Sequence edits in a minibinder against endoribonuclease YbeY

The target was YbeY, a bacterial endoribonuclease involved in ribosomal RNA maturation. The binding site covered a group of beta strands with neighbouring helices and loops, and presented both hydrophobic and acidic side chains. All structures and binding effects described here were computed rather than measured.

Target sequence: MLSISVVNLNLNLDKKINILYEKIKEKRELDGKEVNGDISIIFVDKDHMNKLNLEYRNHDKPTDVLTFVLNKDTFEGEIYICTSACNEEDLEKWTLNRVIHGFLHMDDCHHSTEEETVINEKRHNALFREIS

Starting sequence of the 83-residue binder: DNVLYAKSTVTDVPVLPDTLIRVRQREFEGIVRYRWSLRRRDGSRLPGWLVFRTEAEALADGRAILALIRENGLAFSQVRLTQ

Predicted starting complex, target first:
């Protein structure tokens, strides 16, 4: 189940993020994987992201995204996104790419080998095309 | 990197005949935090946006938000969350 918190944003990304979620969920079902996990996408300001990044990664600065994989077997996690950290012109594209990245990590995608990295890049690009 | 592999458990607390508060515990390297969500029998859901250090604090915040929703006669879909 997907939950999205919208905090201090002028962007309406809910529909696109839900499409991405449903596409990955559909593939997991076809692969016989569990799909009952909860995913939360949480938009935070720079101060909140700084606190998270310091607490969990010991970096005293904000970052663009922080993903907690809670249970990869059930497609479950939390994605914290700081849109005010964006340094690109297309804020929507920037945001959606970080959501896809987080979703793929929850879908038990690994980047341990060159082969795995190429597969994950292809999945990422295909998912982005679905909502472009 | 910016991906953390954590552990999670949930506690569901019925608060009305048609509504429960789910409190999720997240643990990473000894750091434990709690978040709530509201869930109704009709399938509607409202995610909490704050993170708490205790289950009791998360549950109390969820009860307070539910009380405001009820006081104002709102559906969960009508709630817009700001900081």
């Amino acid at each position: 189940m997907l939950s999205i918190s919208v905090v201090n944003l002028n962007l309406n990304l809910d529909k696109k993020i839900n499409i991405l979620y449903e596409k990955i969920k559909e593939k997991r079902e076809l692969d016989g994987k569990e799909v009952n996990g909860d995913i939360s996408i949480i938009f935070v300001d720079k101060d909140h992201m700084n606190k998270l990044n310091l607490e969990y990664r010991n970096h005293d600065k904000p970052t663009d995204v922080l993903t907690f994989v809670l249970n990869k077997d059930t497609f479950e996690g939390e994605i914290y996104i700081c849109t005010s950290a964006c340094n690109e012109e297309d804020l929507e594209k920037w945001t959606l790419n970080r959501v896809i990245h987080g979703f793929l990590h929850m879908d038990d995608c690994h980047h341990s080998t060159e082969e795995e990295t190429v597969i994950n890049e292809k999945r990422h690009n295909a998912l982005f095309r679905e909502i472009s | 990197d910016n991906v953390l592999y954590a552990k999670s458990t949930v506690t569901d607390v019925p608060v009305l005949p048609d509504t429960l508060i789910r409190v999720r515990q997240r643990e990473f390297e000894g750091i434990v935090r709690y978040r709530w969500s509201l869930r109704r029998r009709d399938g509607s859901r409202l995610p909490g946006w704050l993170v708490f250090r205790t289950e009791a604090e998360a549950l109390a915040d969820g009860r307070a938000i539910l009380a405001l929703i009820r006081e104002n006669g709102l559906a969960f879909s009508q709630v817009r969350l700001t900081q």

In the starting model, the binder's N-terminal segment formed backbone hydrogen bonds with target Thr67 and Val69, while binder arginines faced target Asp38, Glu55, Glu76 and Glu78. Each binder mutant was made from, and compared with, the best design up to that point, called the parent sequence.

The first mutant combined I31W and L81S. Ile31 had rested against target Glu55 and Tyr56, and Leu81 had grazed target Val6. As a result of these edits, predicted affinity was lost, and the parent sequence was kept. Trp31 made only marginal contact with the same partners, and Ser81 only brushed target Val6 and Asn8. The indole may have fitted less well than the compact isoleucine, although neither edit was tested alone.

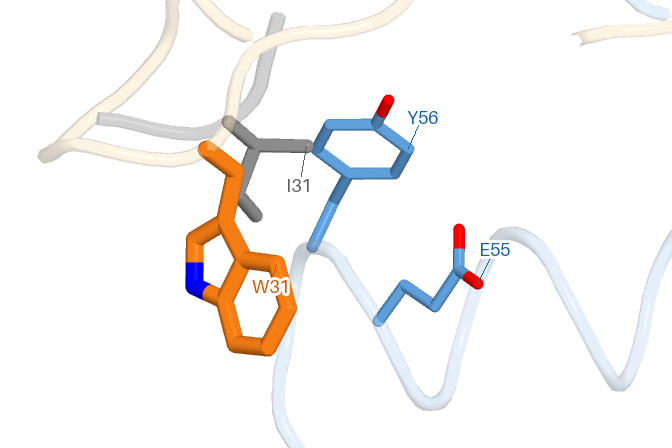
I31W beside target Glu55 and Tyr56, with the old side chain in gray, the new one in orange and target residues in blue. Dashes in these pictures mark polar contacts in a single prediction; the discussion ignores those that don't recur across predictions.

I31E and P47R replaced the same isoleucine and a proline that lay against target Ser3. With these edits, affinity was expected to decrease sharply, and both were discarded. Arg47 formed a salt bridge with target Asp38 and a hydrogen bond to target Ser40, but Glu31 sat close to target Glu55. Repulsion between the carboxylates, or loss of the proline's rigidity, may have outweighed the new bonds.

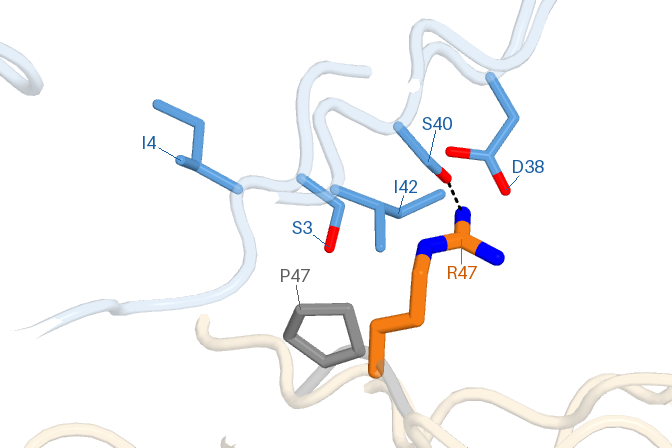
P47R with target Ser3, Asp38 and Ser40.

R33K exchanged an arginine paired with target Glu55. The prediction: essentially no change in binding. Lys33 preserved the salt bridge, suggesting that positive charge mattered more here than the guanidinium group itself. The parent sequence kept Arg33.

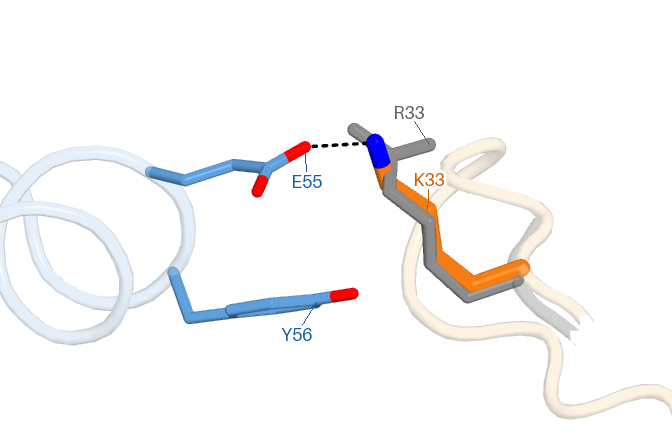
R33K near target Glu55 and Tyr56.

S8P altered a serine in the binder's second strand that touched target Leu70. Once proline was introduced, the binder was predicted to bind far more loosely, and the edit was dropped. The mutant could not be placed reliably on the target. Proline lacks an amide hydrogen and restricts the backbone, so it may have distorted the strand.

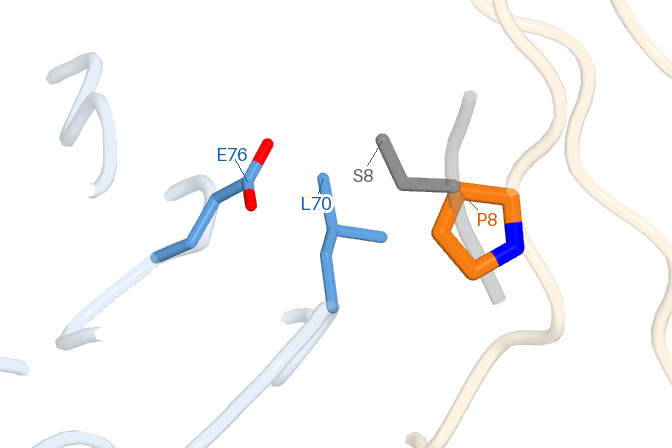
S8P with target Leu70 and Glu76.

L4W and R35F replaced a leucine nestled against target Tyr56 and Phe68 and an arginine that contacted target Ile42 and paired with Glu78. The combination was unfavorable for predicted binding and was set aside. Trp4 kept the backbone pairing and also reached target Asn58 and Leu66, while Phe35 lay against target Glu78 with no charge to offer. The wider packing apparently did not repay the lost salt bridge, though tryptophan's bulk could have carried its own cost.

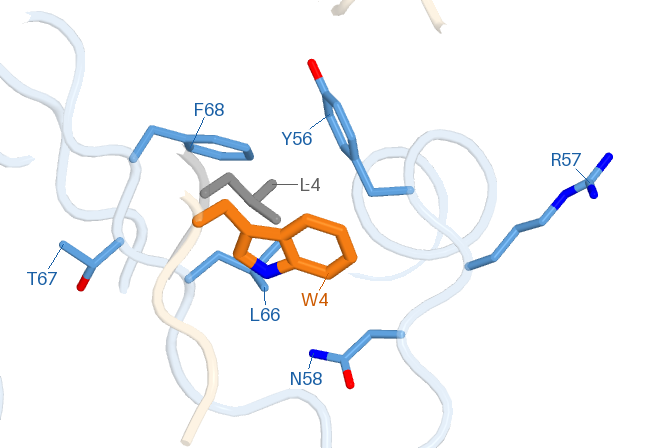
L4W among target Tyr56, Asn58, Leu66 and Phe68.

R45Q and W49P changed a fifth-strand residue touching target Met1 and a loop residue that skimmed target Ser5 and Ile42. As a result, predicted affinity was gained, and this mutant became the parent sequence. Gln45 contacted target Met1 and Ser3, Pro49 lightly touched target Ile42 and His48, and binder Gln83 reached target Val44. A stiffer loop may have helped seat the binder, but the edits' contributions could not be separated.

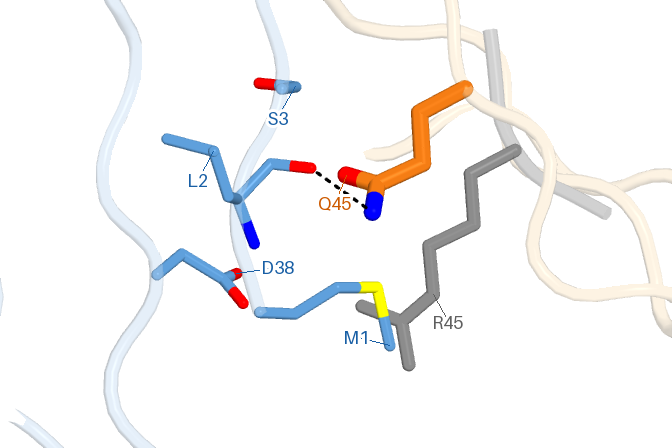
R45Q near target Met1, Leu2, Ser3 and Asp38.

R26E and F28L both fell in the third strand. Arg26 had hydrogen-bonded to target Tyr56 and Tyr80, lain across Phe68 and Leu70, and paired with Glu78; binder Phe28 had leaned on target Tyr56. With this pair, affinity was expected to fall steeply, and the parent sequence stood. Leu28 still met target Tyr56, whereas Glu26 retained only the Leu70 contact and brought negative charge near target Glu78. Charge reversal was the likelier cause, although it was not isolated.

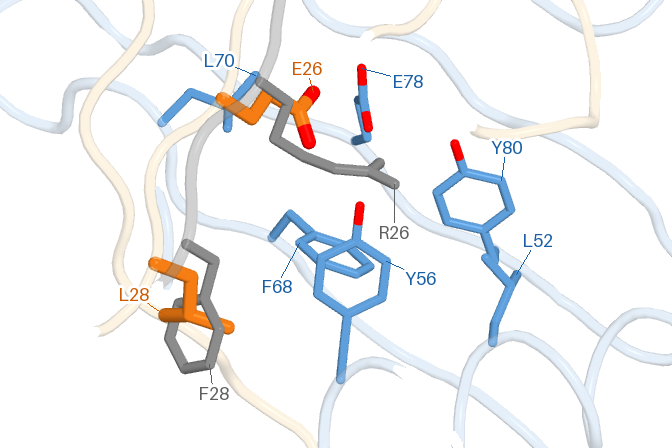
R26E and F28L with target Tyr56, Phe68, Leu70, Glu78 and Tyr80.

T82P changed a C-terminal loop residue in faint contact with target Val7. The computed result: a better binder, which became the parent sequence. Pro82 had no persistent target contact. Elsewhere, binder Arg35 gained a hydrogen bond to target Ser40 and packing against Glu78, and binder Gln45 shifted from target Met1 and Ser3 to Ser5. The benefit was probably indirect, perhaps through a less flexible tail.

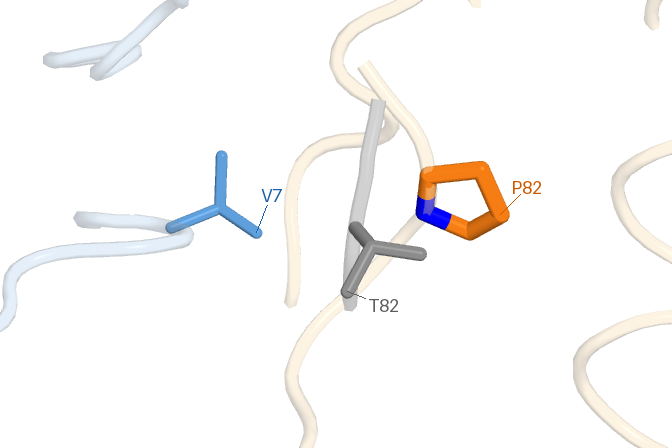
T82P beside target Val7.

S44A altered a fifth-strand serine that did not steadily touch the target. With alanine in place, the binder was predicted to bind about as before, and the edit was not retained. Ala44 also stayed clear of the interface, so the hydroxyl appeared dispensable.

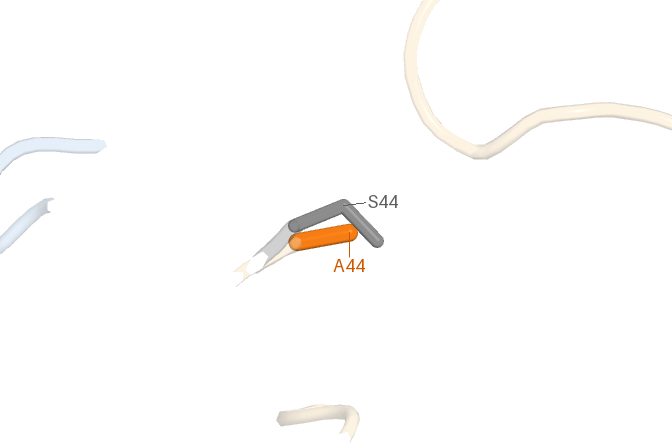
S44A, with no target residue near enough to be drawn.

F28Y and N72R changed the ring resting on target Tyr56 and a helix residue away from the interface. The pair was roughly neutral for modelled binding and was not carried forward. Tyr28 maintained the packing and Arg72 found no lasting partner, suggesting that either aromatic ring could serve at position 28.

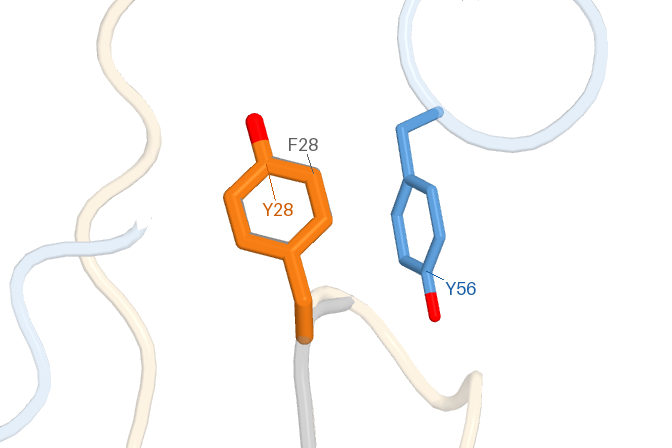
F28Y beside target Tyr56.

E71A removed a charge from the binder's helix, at a position without stable target contact. Predicted affinity was neither gained nor lost, and the parent sequence remained. Ala71 was likewise out of contact, and binder Gln45 slipped from target Ser5 at no evident cost.

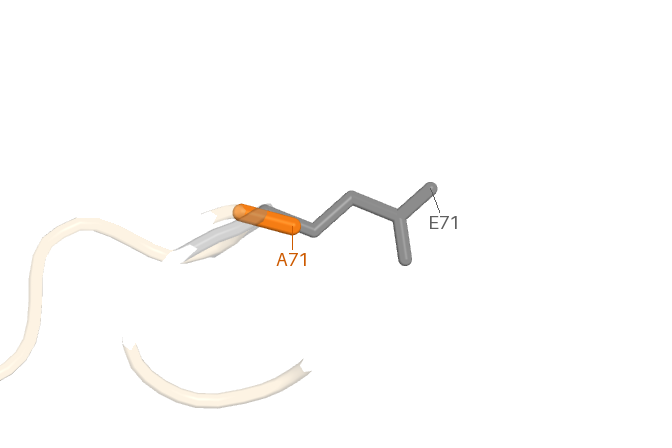
E71A, with no target residue within drawing distance.

V79L enlarged a loop residue that grazed target Asn8. With this edit, affinity was expected to decrease, so Val79 was kept. Leu79 made no steady target contact, and packing was lost between binder Arg35, Gln45 and Leu46 and target Glu78, Ser5 and Val7, respectively. The longer side chain may have shifted how the binder's strands met the target.

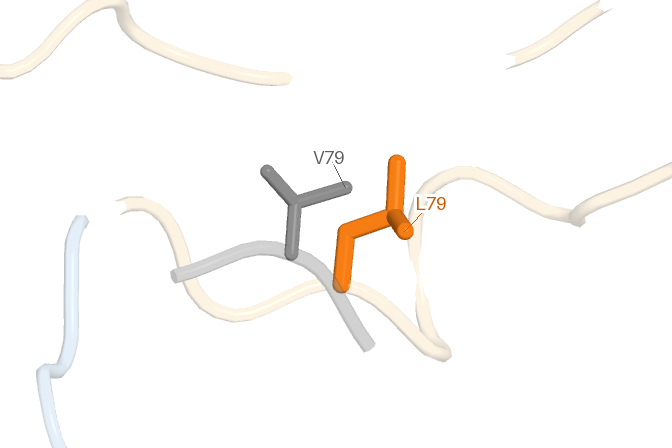
V79L, with no target residue close enough to show.

L4A and R24E replaced the leucine against target Tyr56 and Phe68 and an arginine salt-bridged to target Asp38 and Glu76. The prediction: a much worse binder, which was discarded. No dependable bound arrangement emerged. Removing hydrophobic bulk and placing a carboxylate among acidic residues were both plausible causes.

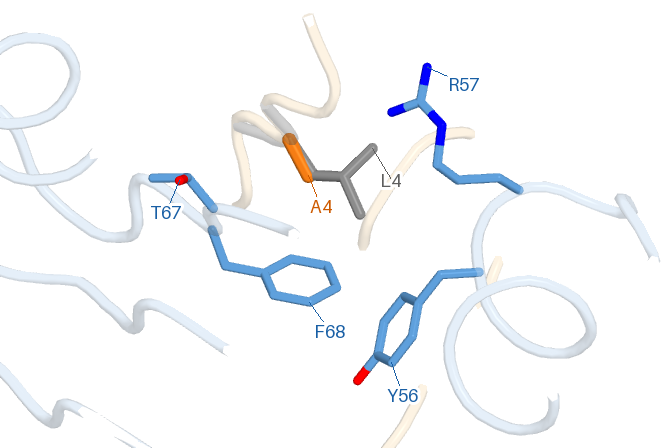
L4A with target Tyr56, Arg57, Thr67 and Phe68.

Y5L and R26H changed a first-strand tyrosine lying on target Val69 and the arginine that linked target Tyr56, Glu78 and Tyr80. Once both were made, the binder was predicted to bind more loosely, and neither was kept. Leu5 still touched target Val69. His26 packed against target Tyr56, Phe68 and Leu70 but lacked arginine's hydrogen bonds and salt bridge. As with the R26E mutant, this suggested a need for a long, positive side chain, although a cost from Y5L was not excluded.

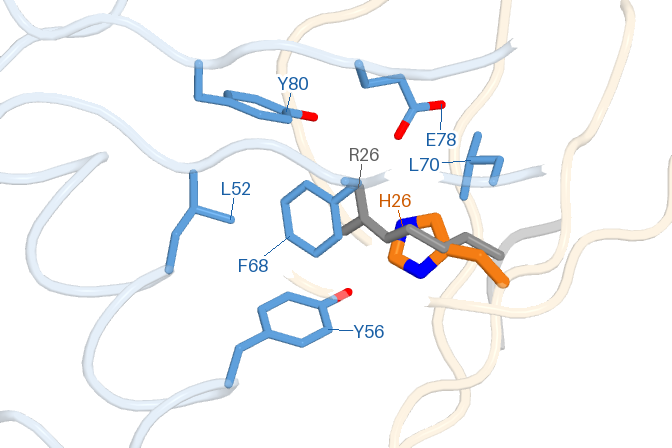
R26H among target Tyr56, Phe68, Leu70, Glu78 and Tyr80.

N2H and L50A altered loop residues: Asn2 had hydrogen-bonded to the backbone of target Val65 and Thr67, and Leu50 had brushed target His48. The pair was unfavorable for computed binding and was dropped. His2 kept the Thr67 pairing but traded Val65 for hydrogen bonds to target Arg57 and Thr63, while Ala50 lost touch with the target. Asparagine may have suited the start of the paired strand better, or shortening Leu50 may have loosened its loop.

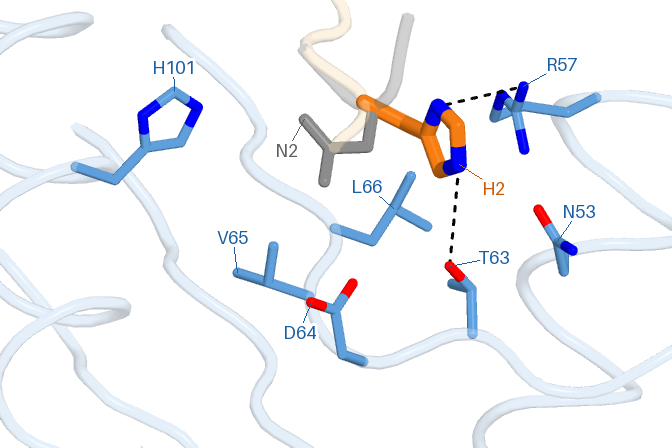
N2H near target Arg57, Thr63, Asp64 and Val65.

V23I and V51S changed a third-strand valine with no stable target contact and a loop valine that skimmed target Tyr80. As a result, modelled affinity was gained, and the mutant became the parent sequence. Neither new residue steadily touched the target, but binder Arg35 switched its hydrogen bond from target Ser40 to Tyr80. Altered packing within the binder or extra room near target Tyr80 may have contributed; the contacts did not settle the cause.

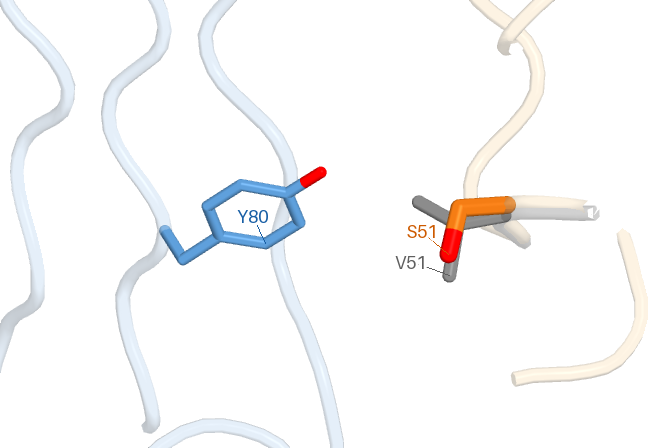
V51S beside target Tyr80.

N72R, now made alone, revisited the helix asparagine outside the interface. With this edit, affinity was expected to stay put, and the parent sequence was retained. Arg72 again formed no lasting target contact, consistent with the earlier mutant containing it.

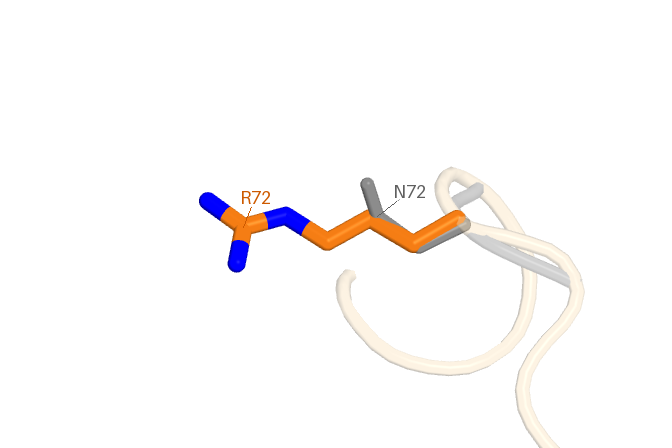
N72R, with no target residue near enough to appear.

The best design overall carried V23I, R45Q, W49P, V51S and T82P. It was predicted to bind far better than the starting design, and its interface was modelled with confidence.

Final sequence: DNVLYAKSTVTDVPVLPDTLIRIRQREFEGIVRYRWSLRRRDGSQLPGPLSFRTEAEALADGRAILALIRENGLAFSQVRLPQ

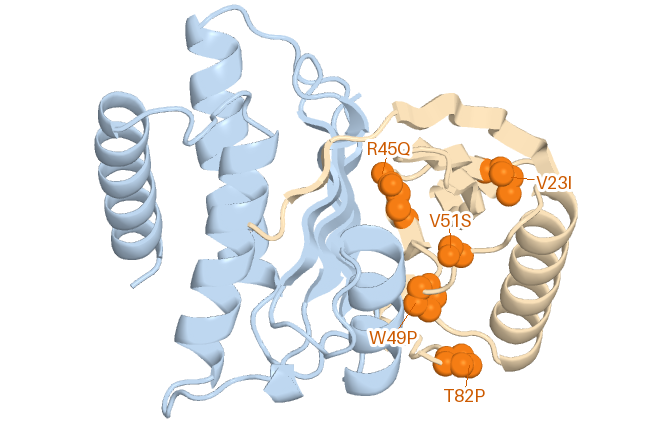
The whole final complex, with the target in pale blue, the binder in pale orange and side chains that differ from the start as orange spheres.

Taken together, the predictions favored a binder whose positions 2, 4 and 6 paired with the backbone of target Thr67 and Val69, with asparagine at 2 and a medium-sized hydrophobic leucine at 4 against target Tyr56, Leu66 and Phe68. Binder Ile31 and an aromatic ring at 28 completed the packing around target Tyr56. The acidic surface called for positive side chains: binder Arg22, Arg24 and Arg39 at target Asp38, Arg24 also at target Glu76, Arg26 and Arg35 at target Glu78 and Tyr80, and arginine or lysine at 33 facing target Glu55.

The predictions disfavored proline at binder position 8 and leucine at 79. They also disfavored mutants carrying acidic residues at 24, 26 or 31, tryptophan at 4 or 31, alanine at 4, histidine at 2 or 26, or phenylalanine at 35, although each of those was tested only alongside another edit. The favored designs left the central contacts intact and changed residues at or beyond the rim of the interface, including prolines placed in loops.